# A minibinder on the helical face of a glycosyl transferase

The binder covers a mostly helical surface of a group 2 family glycosyl transferase from Sporolactobacillus inulinus. Aromatic and aliphatic side chains line this face, with charged residues and loops alongside.

Target sequence: MLNKISEFDEKYFNIYLSFLERTLVLSEFDVFEELLDIKKSFNVDINIKIGHLLYHYQFADLAVQFYQQAGNKHFDEQAYLNIIKEFKKQNMSREAFNFALEALNKGFTHFTLVEEVVEFTGETKDKAIQQQKYEIFKFVLNLFPDSSELQNLIIKAS

Starting binder, 91 residues in three helices: MSKKEEEILKKLFLRAAELLEAMDALDAEEFEVERTMTSRKKRKARIAELQAEDGKYMAQYEPVARQIIARTGLPLIGSGDAFAYYLRKAQ

In silico complex, binder last:
Amino acid sequence: MLNKISEFDEKYFNIYLSFLERTLVLSEFDVFEELLDIKKSFNVDINIKIGHLLYHYQFADLAVQFYQQAGNKHFDEQAYLNIIKEFKKQNMSREAFNFALEALNKGFTHFTLVEEVVEFTGETKDKAIQQQKYEIFKFVLNLFPDSSELQNLIIKAS
Amino acid sequence: MSKKEEEILKKLFLRAAELLEAMDALDAEEFEVERTMTSRKKRKARIAELQAEDGKYMAQYEPVARQIIARTGLPLIGSGDAFAYYLRKAQ
Repeated sequence: MLNKISEFDEKYFNIYLSFLERTLVLSEFDVFEELLDIKKSFNVDINIKIGHLLYHYQFADLAVQFYQQAGNKHFDEQAYLNIIKEFKKQNMSREAFNFALEALNKGFTHFTLVEEVVEFTGETKDKAIQQQKYEIFKFVLNLFPDSSELQNLIIKAS
Repeated sequence: MSKKEEEILKKLFLRAAELLEAMDALDAEEFEVERTMTSRKKRKARIAELQAEDGKYMAQYEPVARQIIARTGLPLIGSGDAFAYYLRKAQ
């Protein structure tokens, strides 16, 4: 069914994916054996939307493939959060830290990004990161200057 | 399906597409602001404005989407075909 829709053009397919994303916000519904059968790459916007839908339905490995086809420079905040969560599940803590830092440097501000940076900085045995520990904590404190939660997190990590 | 019911669905899908395109444009602008605006204070203020505007479109979208769901059982089987059919006929 979706394969037939994708035979039209990317404009209609893009609008249809937006309909699905926005309607999920309104109610939970079963979607889509046909999402699982999508086997080609599309443009950046469509690949990100497919990634978000697949991740929502717990098909995380497939979602990451579509994010990777779009490329890091095109990630929105949700794509970063979803990929970081998958890195953490696979005990790839350095990769989660690197992606969280990249997202913060792009200006994303979700608190999970800060948590990943602070926790890894406190736990890591990497001497280069430990040498920069104060600078890293100062950077994240400037993002959330009045956050007692962040202050407590940094104390714990110290 | 009656011709009257078909016209109702056509109007609903056209309205939904209009609102979705407006919200997609706001999402695209928010993405560019997050990537390019260097002042964190101005960036936060601009994103808040875009999110408020998105909320106004979403409030208009919700009753339209709920009527589409009620009449067709969306987003299930056939919804993509119906969306493409009515958008193409509206052009």

All structures and binding effects described here are computed, not measured. Each variant is built on and compared with the template, the best design so far.

## Helix 1 and the edges of the site

Q: What happens with E to K at position 21 and P to I at position 75?

A: Binder E21 rests on target I15, and loop residue P75 on target L20 and F29. The variant is predicted to diminish binding sharply. No reliable pose emerges, so neither the charge reversal nor the missing proline can be singled out.

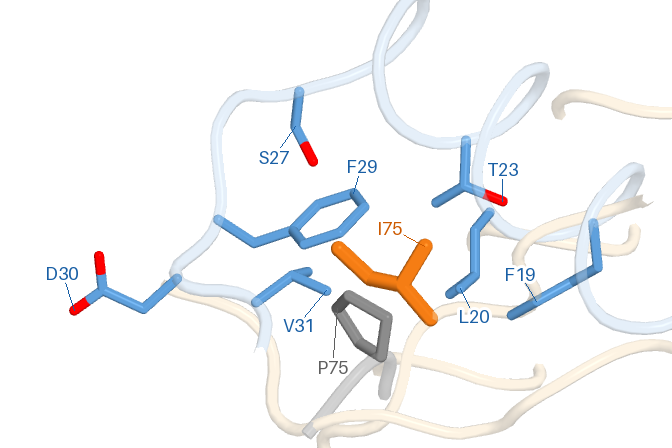
P to I at position 75, overlaid on the template pose near target L20 and F29, with the old side chain gray, the new one orange and target residues blue. The close-ups each come from a single predicted structure, whose polar contacts are dashed; the discussion ignores those that don't recur across predictions.

Q: What about E to N at position 21 with E to Y at position 34?

A: Binder E21 touches target I15, and binder E34 touches target F108. The pair is a predicted gain and becomes the template. N21 stays on I15, Y34 covers target G107 as well as F108, and the binder's G80 backbone gains a hydrogen bond to target Y16. A ring probably suits F108 better than a carboxylate does, though either change could contribute.

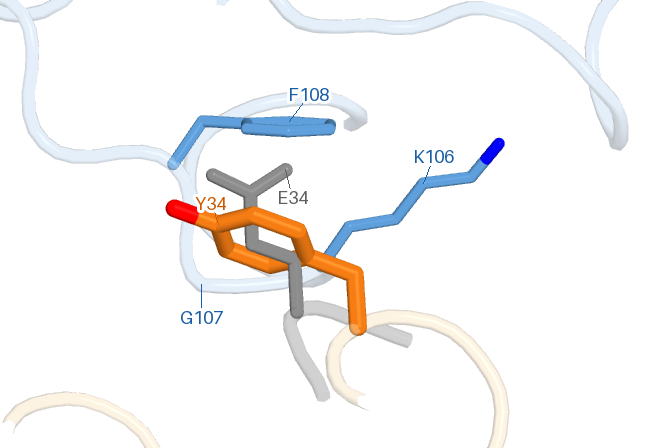
E to Y at position 34, beside target K106, G107 and F108.

## Helices 2 and 3 along the aromatic patch

Q: How does Y to M at position 61 fare with S to R at position 79?

A: Binder Y61 lies against target R22, while S79 makes a backbone hydrogen bond to target E34. The result is a large predicted loss, without a dependable pose. Losing a ring or crowding in an arginine could each be responsible.

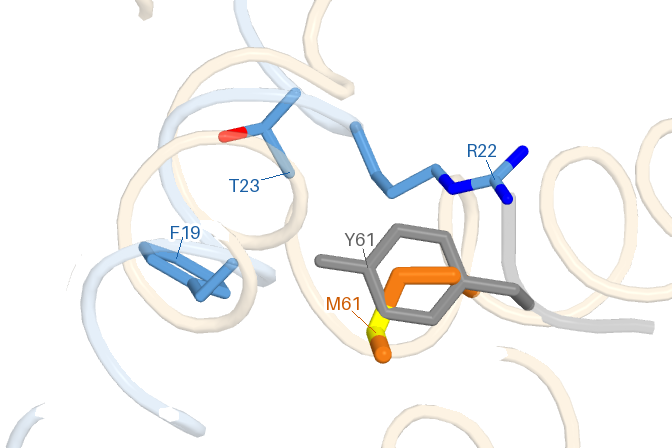
Y to M at position 61, overlaid on the template pose near target F19, R22 and T23.

Q: What follows from G to R at position 80 and D to N at position 81?

A: The binder's G80 backbone bonds to target Y16, and D81 grazes target K4 and I5. Predicted binding falls steeply. R80 reaches target F13 and Y16, and N81 brushes I5, but distant contacts with target G107 and L143 disappear. A charge among aromatic rings may be costly.

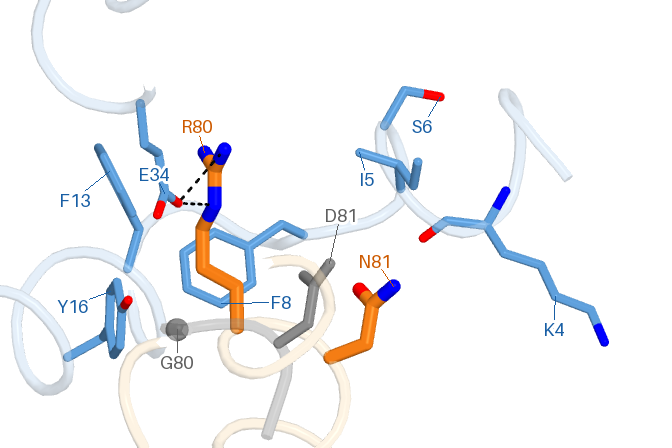
G to R at position 80 and D to N at position 81, near target I5, F13 and Y16.

Q: And E to I at position 62 with G to A at position 78?

A: Binder E62 leans on target L26, and G78 hardly reaches target E34. This variant is predicted to diminish binding. I62 keeps L26 and the A78 backbone bonds to target Y16, but the binder shifts, giving up contacts with target G107, L143 and F29. Those may outweigh the new bond.

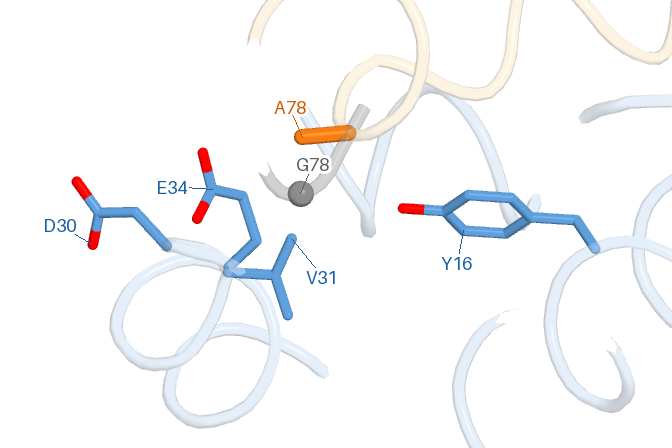
G to A at position 78, near target Y16, D30, V31 and E34.

Q: What do S to Y at position 79 and F to I at position 83 do?

A: Binder S79 has its backbone bond to target E34, and F83 nestles against target I15, Y16 and F19. A large predicted loss follows, and the binder finds no convincing placement. Isoleucine may underfill the phenyl ring's space, or tyrosine may be too bulky at 79.

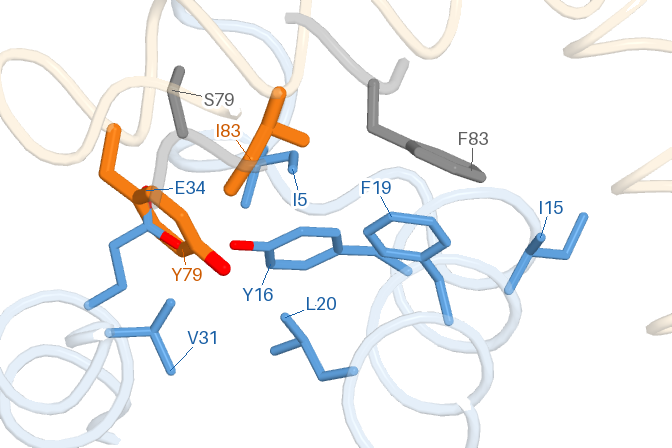
S to Y at position 79 and F to I at position 83, overlaid on the template pose near target I15, Y16 and F19.

Q: How about M to Y at position 58 with I to Q at position 69?

A: Binder M58 sits against target R22, and I69 skims target S27. Together the changes are predicted to diminish binding greatly. With no trustworthy pose, there are no contacts to explain why.

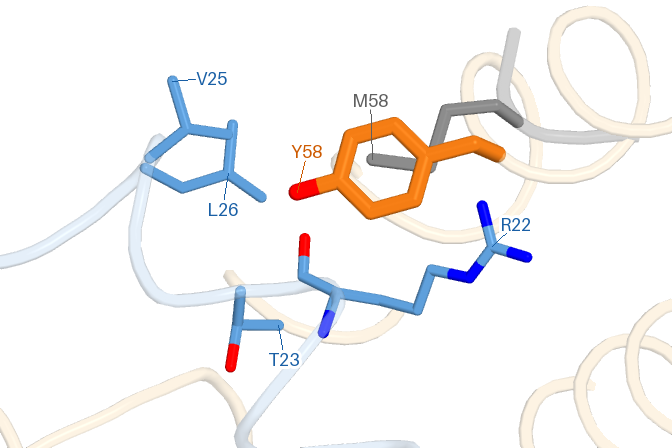
M to Y at position 58, overlaid on the template pose near target R22 and L26.

Q: What if M to E at position 58 comes with F to V at position 83?

A: Binder M58 touches target R22, and F83 the cluster of target I15, Y16 and F19. The predicted loss is large, and the pose is uncertain. Both variants that shrink F83 fare badly, suggesting the ring matters, but so do both that replace M58.

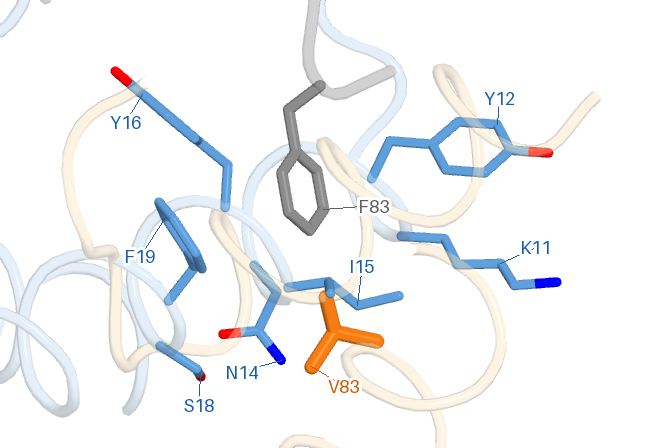
F to V at position 83, overlaid on the template pose near target I15, Y16 and F19.

## Around the target's F19, Y16 and I15

Q: What comes of Y to F at position 61 and L to H at position 76?

A: Binder Y61 contacts target R22, while L76 only brushes target D30. The pair is predicted to boost binding and is carried forward as the template. F61 spans target F19, R22 and T23, and H76 lightly touches target Y16, D30 and V31. Binder A65 also meets F19, although the G80 hydrogen bond goes. Dropping the hydroxyl may let the ring settle against F19, but the histidine's share is unknown.

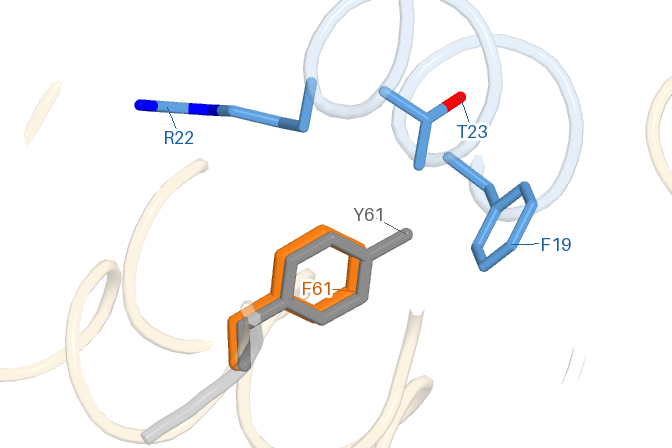
Y to F at position 61, beside target F19, R22 and T23.

Q: How do A to R at position 17 and D to N at position 81 fare?

A: Binder A17 sits on target I15, and D81 on target M1. The outcome is a large predicted loss, with no credible pose. Arginine may not fit where a methyl group meets I15, though the change at 81 could also hurt.

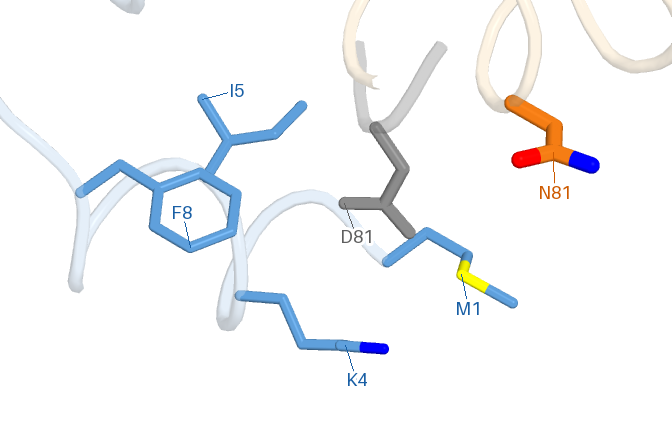
D to N at position 81, overlaid on the template pose near target M1, K4, I5 and F8.

Q: What about Y to M at position 34 with R to W at position 66?

A: Binder Y34 covers target G107 and F108, and R66 lies on target L26. Predicted binding diminishes. Both new side chains keep those partners, but binder I69 leaves target T23, and binder Q91 loses its hydrogen bond to target Y12. The local contacts do not explain the loss.

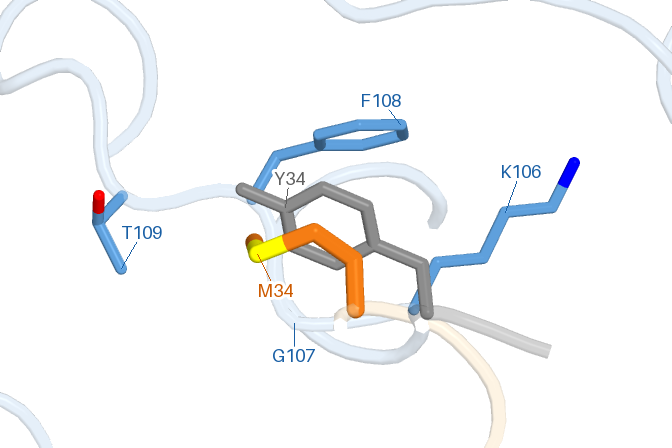
Y to M at position 34, beside target G107 and F108.

Q: What happens with S to I at position 79 and G to L at position 80?

A: Binder S79 and G80 both make only glancing contact with target Y16. This is a predicted gain, and the variant takes over as template. I79 packs against target Y16 and F19, and L80 against target I5, Y12, F13 and Y16. Burying this greasy surface probably outweighs the contacts that binder P75 and D81 give up. Earlier variants with arginine at either position or tyrosine at 79 lost ground, which hints at a preference for aliphatic chains.

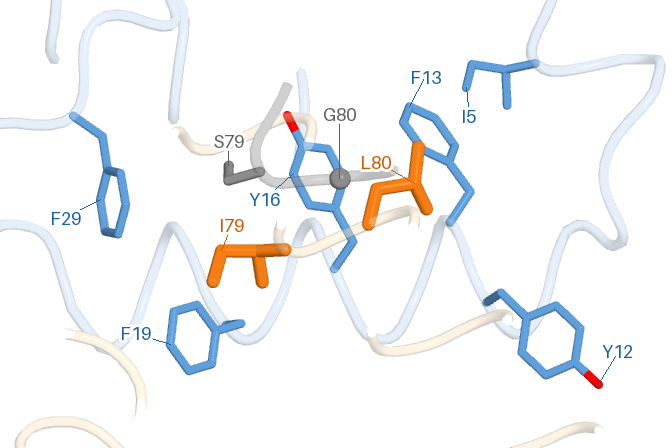
S to I at position 79 and G to L at position 80, among target I5, Y12, F13, Y16 and F19.

Q: And A to R at position 17 with A to N at position 65?

A: These binder alanines touch target I15 and F19, respectively. Replacing them is predicted to diminish binding severely, and no pose is well supported. Larger, polar side chains plausibly disrupt such close hydrophobic fits.

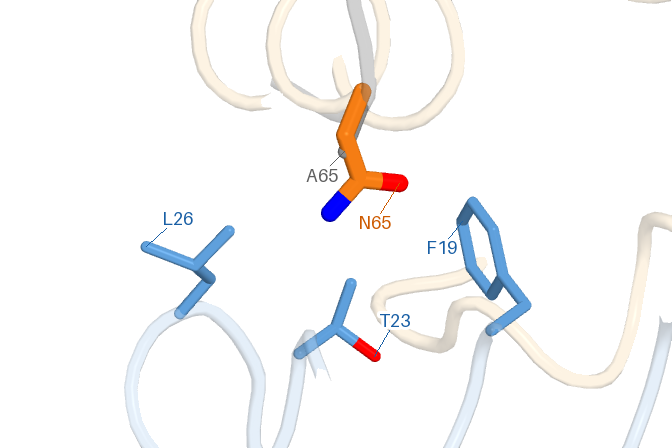
A to N at position 65, overlaid on the template pose near target F19, T23 and L26.

Q: How do A to R at position 17 and D to N at position 81 behave on this template?

A: Binder A17 still rests on target I15, while D81 now just grazes target F8. The predicted loss is again large. The binder moves, leaving R17 scarcely on I15 and N81 skimming target L2, N3 and I5. Binder D24 loses its hydrogen bond to target N14 and salt bridge to target K49, and binder F31 leaves target H74. Arginine may be prying helix 1 away, though it is never tested alone.

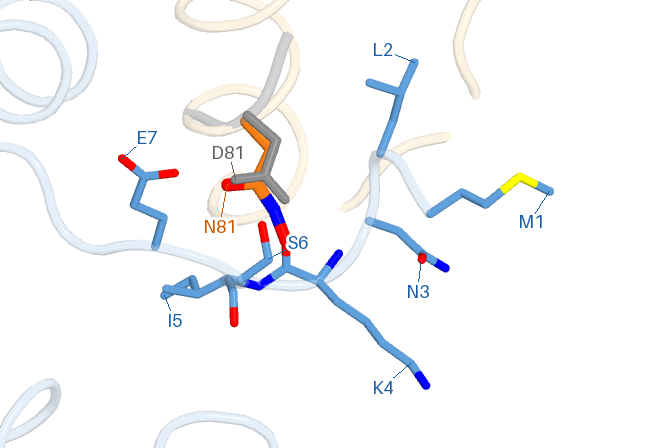
D to N at position 81 near target L2, N3 and I5, with the old binder overlaid on the new pose.

## Helix 2 and the loop that follows it

Q: What do E to V at position 62 and P to W at position 75 bring?

A: Binder E62 touches target L26, and P75 now has no stable partner. They bring a large predicted loss. V62 hardly reaches L26, W75 finds no partner, and the binder's D24 bond to target N14 vanishes, despite new packing on target F19 and F29. Proline may shape the loop, and β-branched residues such as valine and isoleucine may suit the helix poorly at 62.

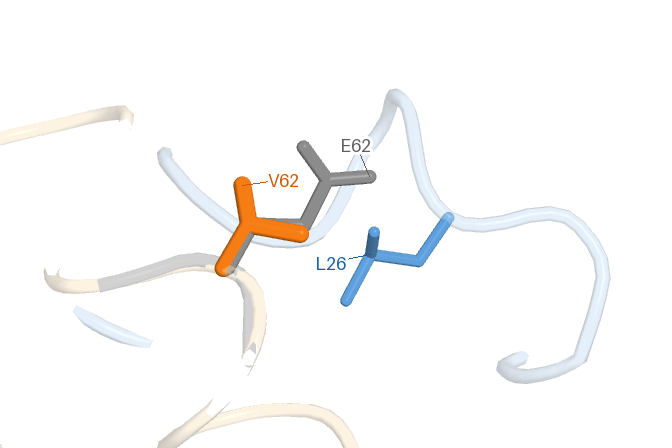
E to V at position 62 near target L26, with the old binder overlaid on the new pose.

Q: What about R to E at position 43 with L to E at position 74?

A: Binder R43 brushes target G107, and L74 brushes target F29. The variant is predicted to diminish binding. Neither glutamate holds a contact, and binder R40 loses its hydrogen bond to the target's L143 backbone. The added negative charge may unsettle these edges.

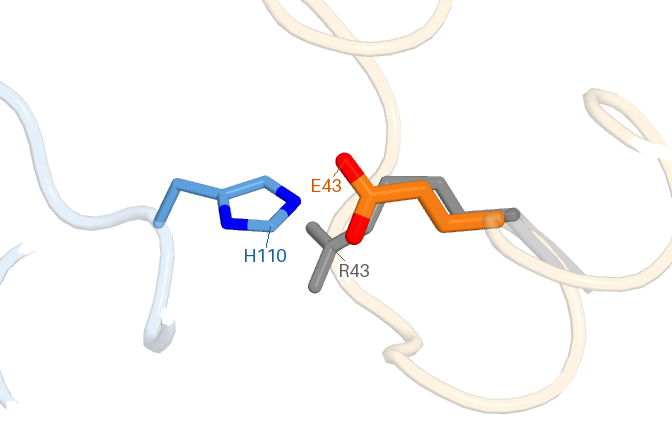
R to E at position 43 near target H110, with the old binder overlaid on the new pose.

## What this target wants

The best design carries N21, Y34, F61, H76, I79 and L80. It shows a large predicted gain over the start, with a confidently modelled interface.

Final binder: MSKKEEEILKKLFLRAAELLNAMDALDAEEFEVYRTMTSRKKRKARIAELQAEDGKYMAQFEPVARQIIARTGLPHIGILDAFAYYLRKAQ

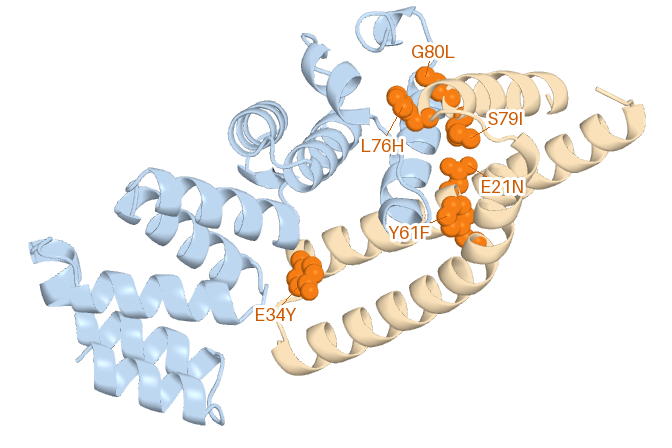
The final complex, with the target pale blue, the binder pale orange and side chains that differ from the start as orange spheres.

The predictions favor hydrophobic cover for the target's Y12, F13, I15, Y16 and F19. The binder supplies it with aliphatic chains at 79 and 80, phenyl rings at 61 and 83, and small alanines at 17 and 65. At the edges, binder Y34 covers target F108, and H76 touches target F29 and bonds to the target's D30 backbone.

The favored designs also keep their polar anchors. Binder D27 and D54 form salt bridges with target R22, which binder L20, M23 and M58 pack against, while binder D24 engages target N14, S18 and K49.

The predictions argue against arginine at binder positions 17, 79 and 80, smaller residues at 83, β-branched residues at 62, glutamates at 43 and 74, and replacing M58, P75 or D81. Because every change comes paired with another, each of these single-position preferences remains an inference.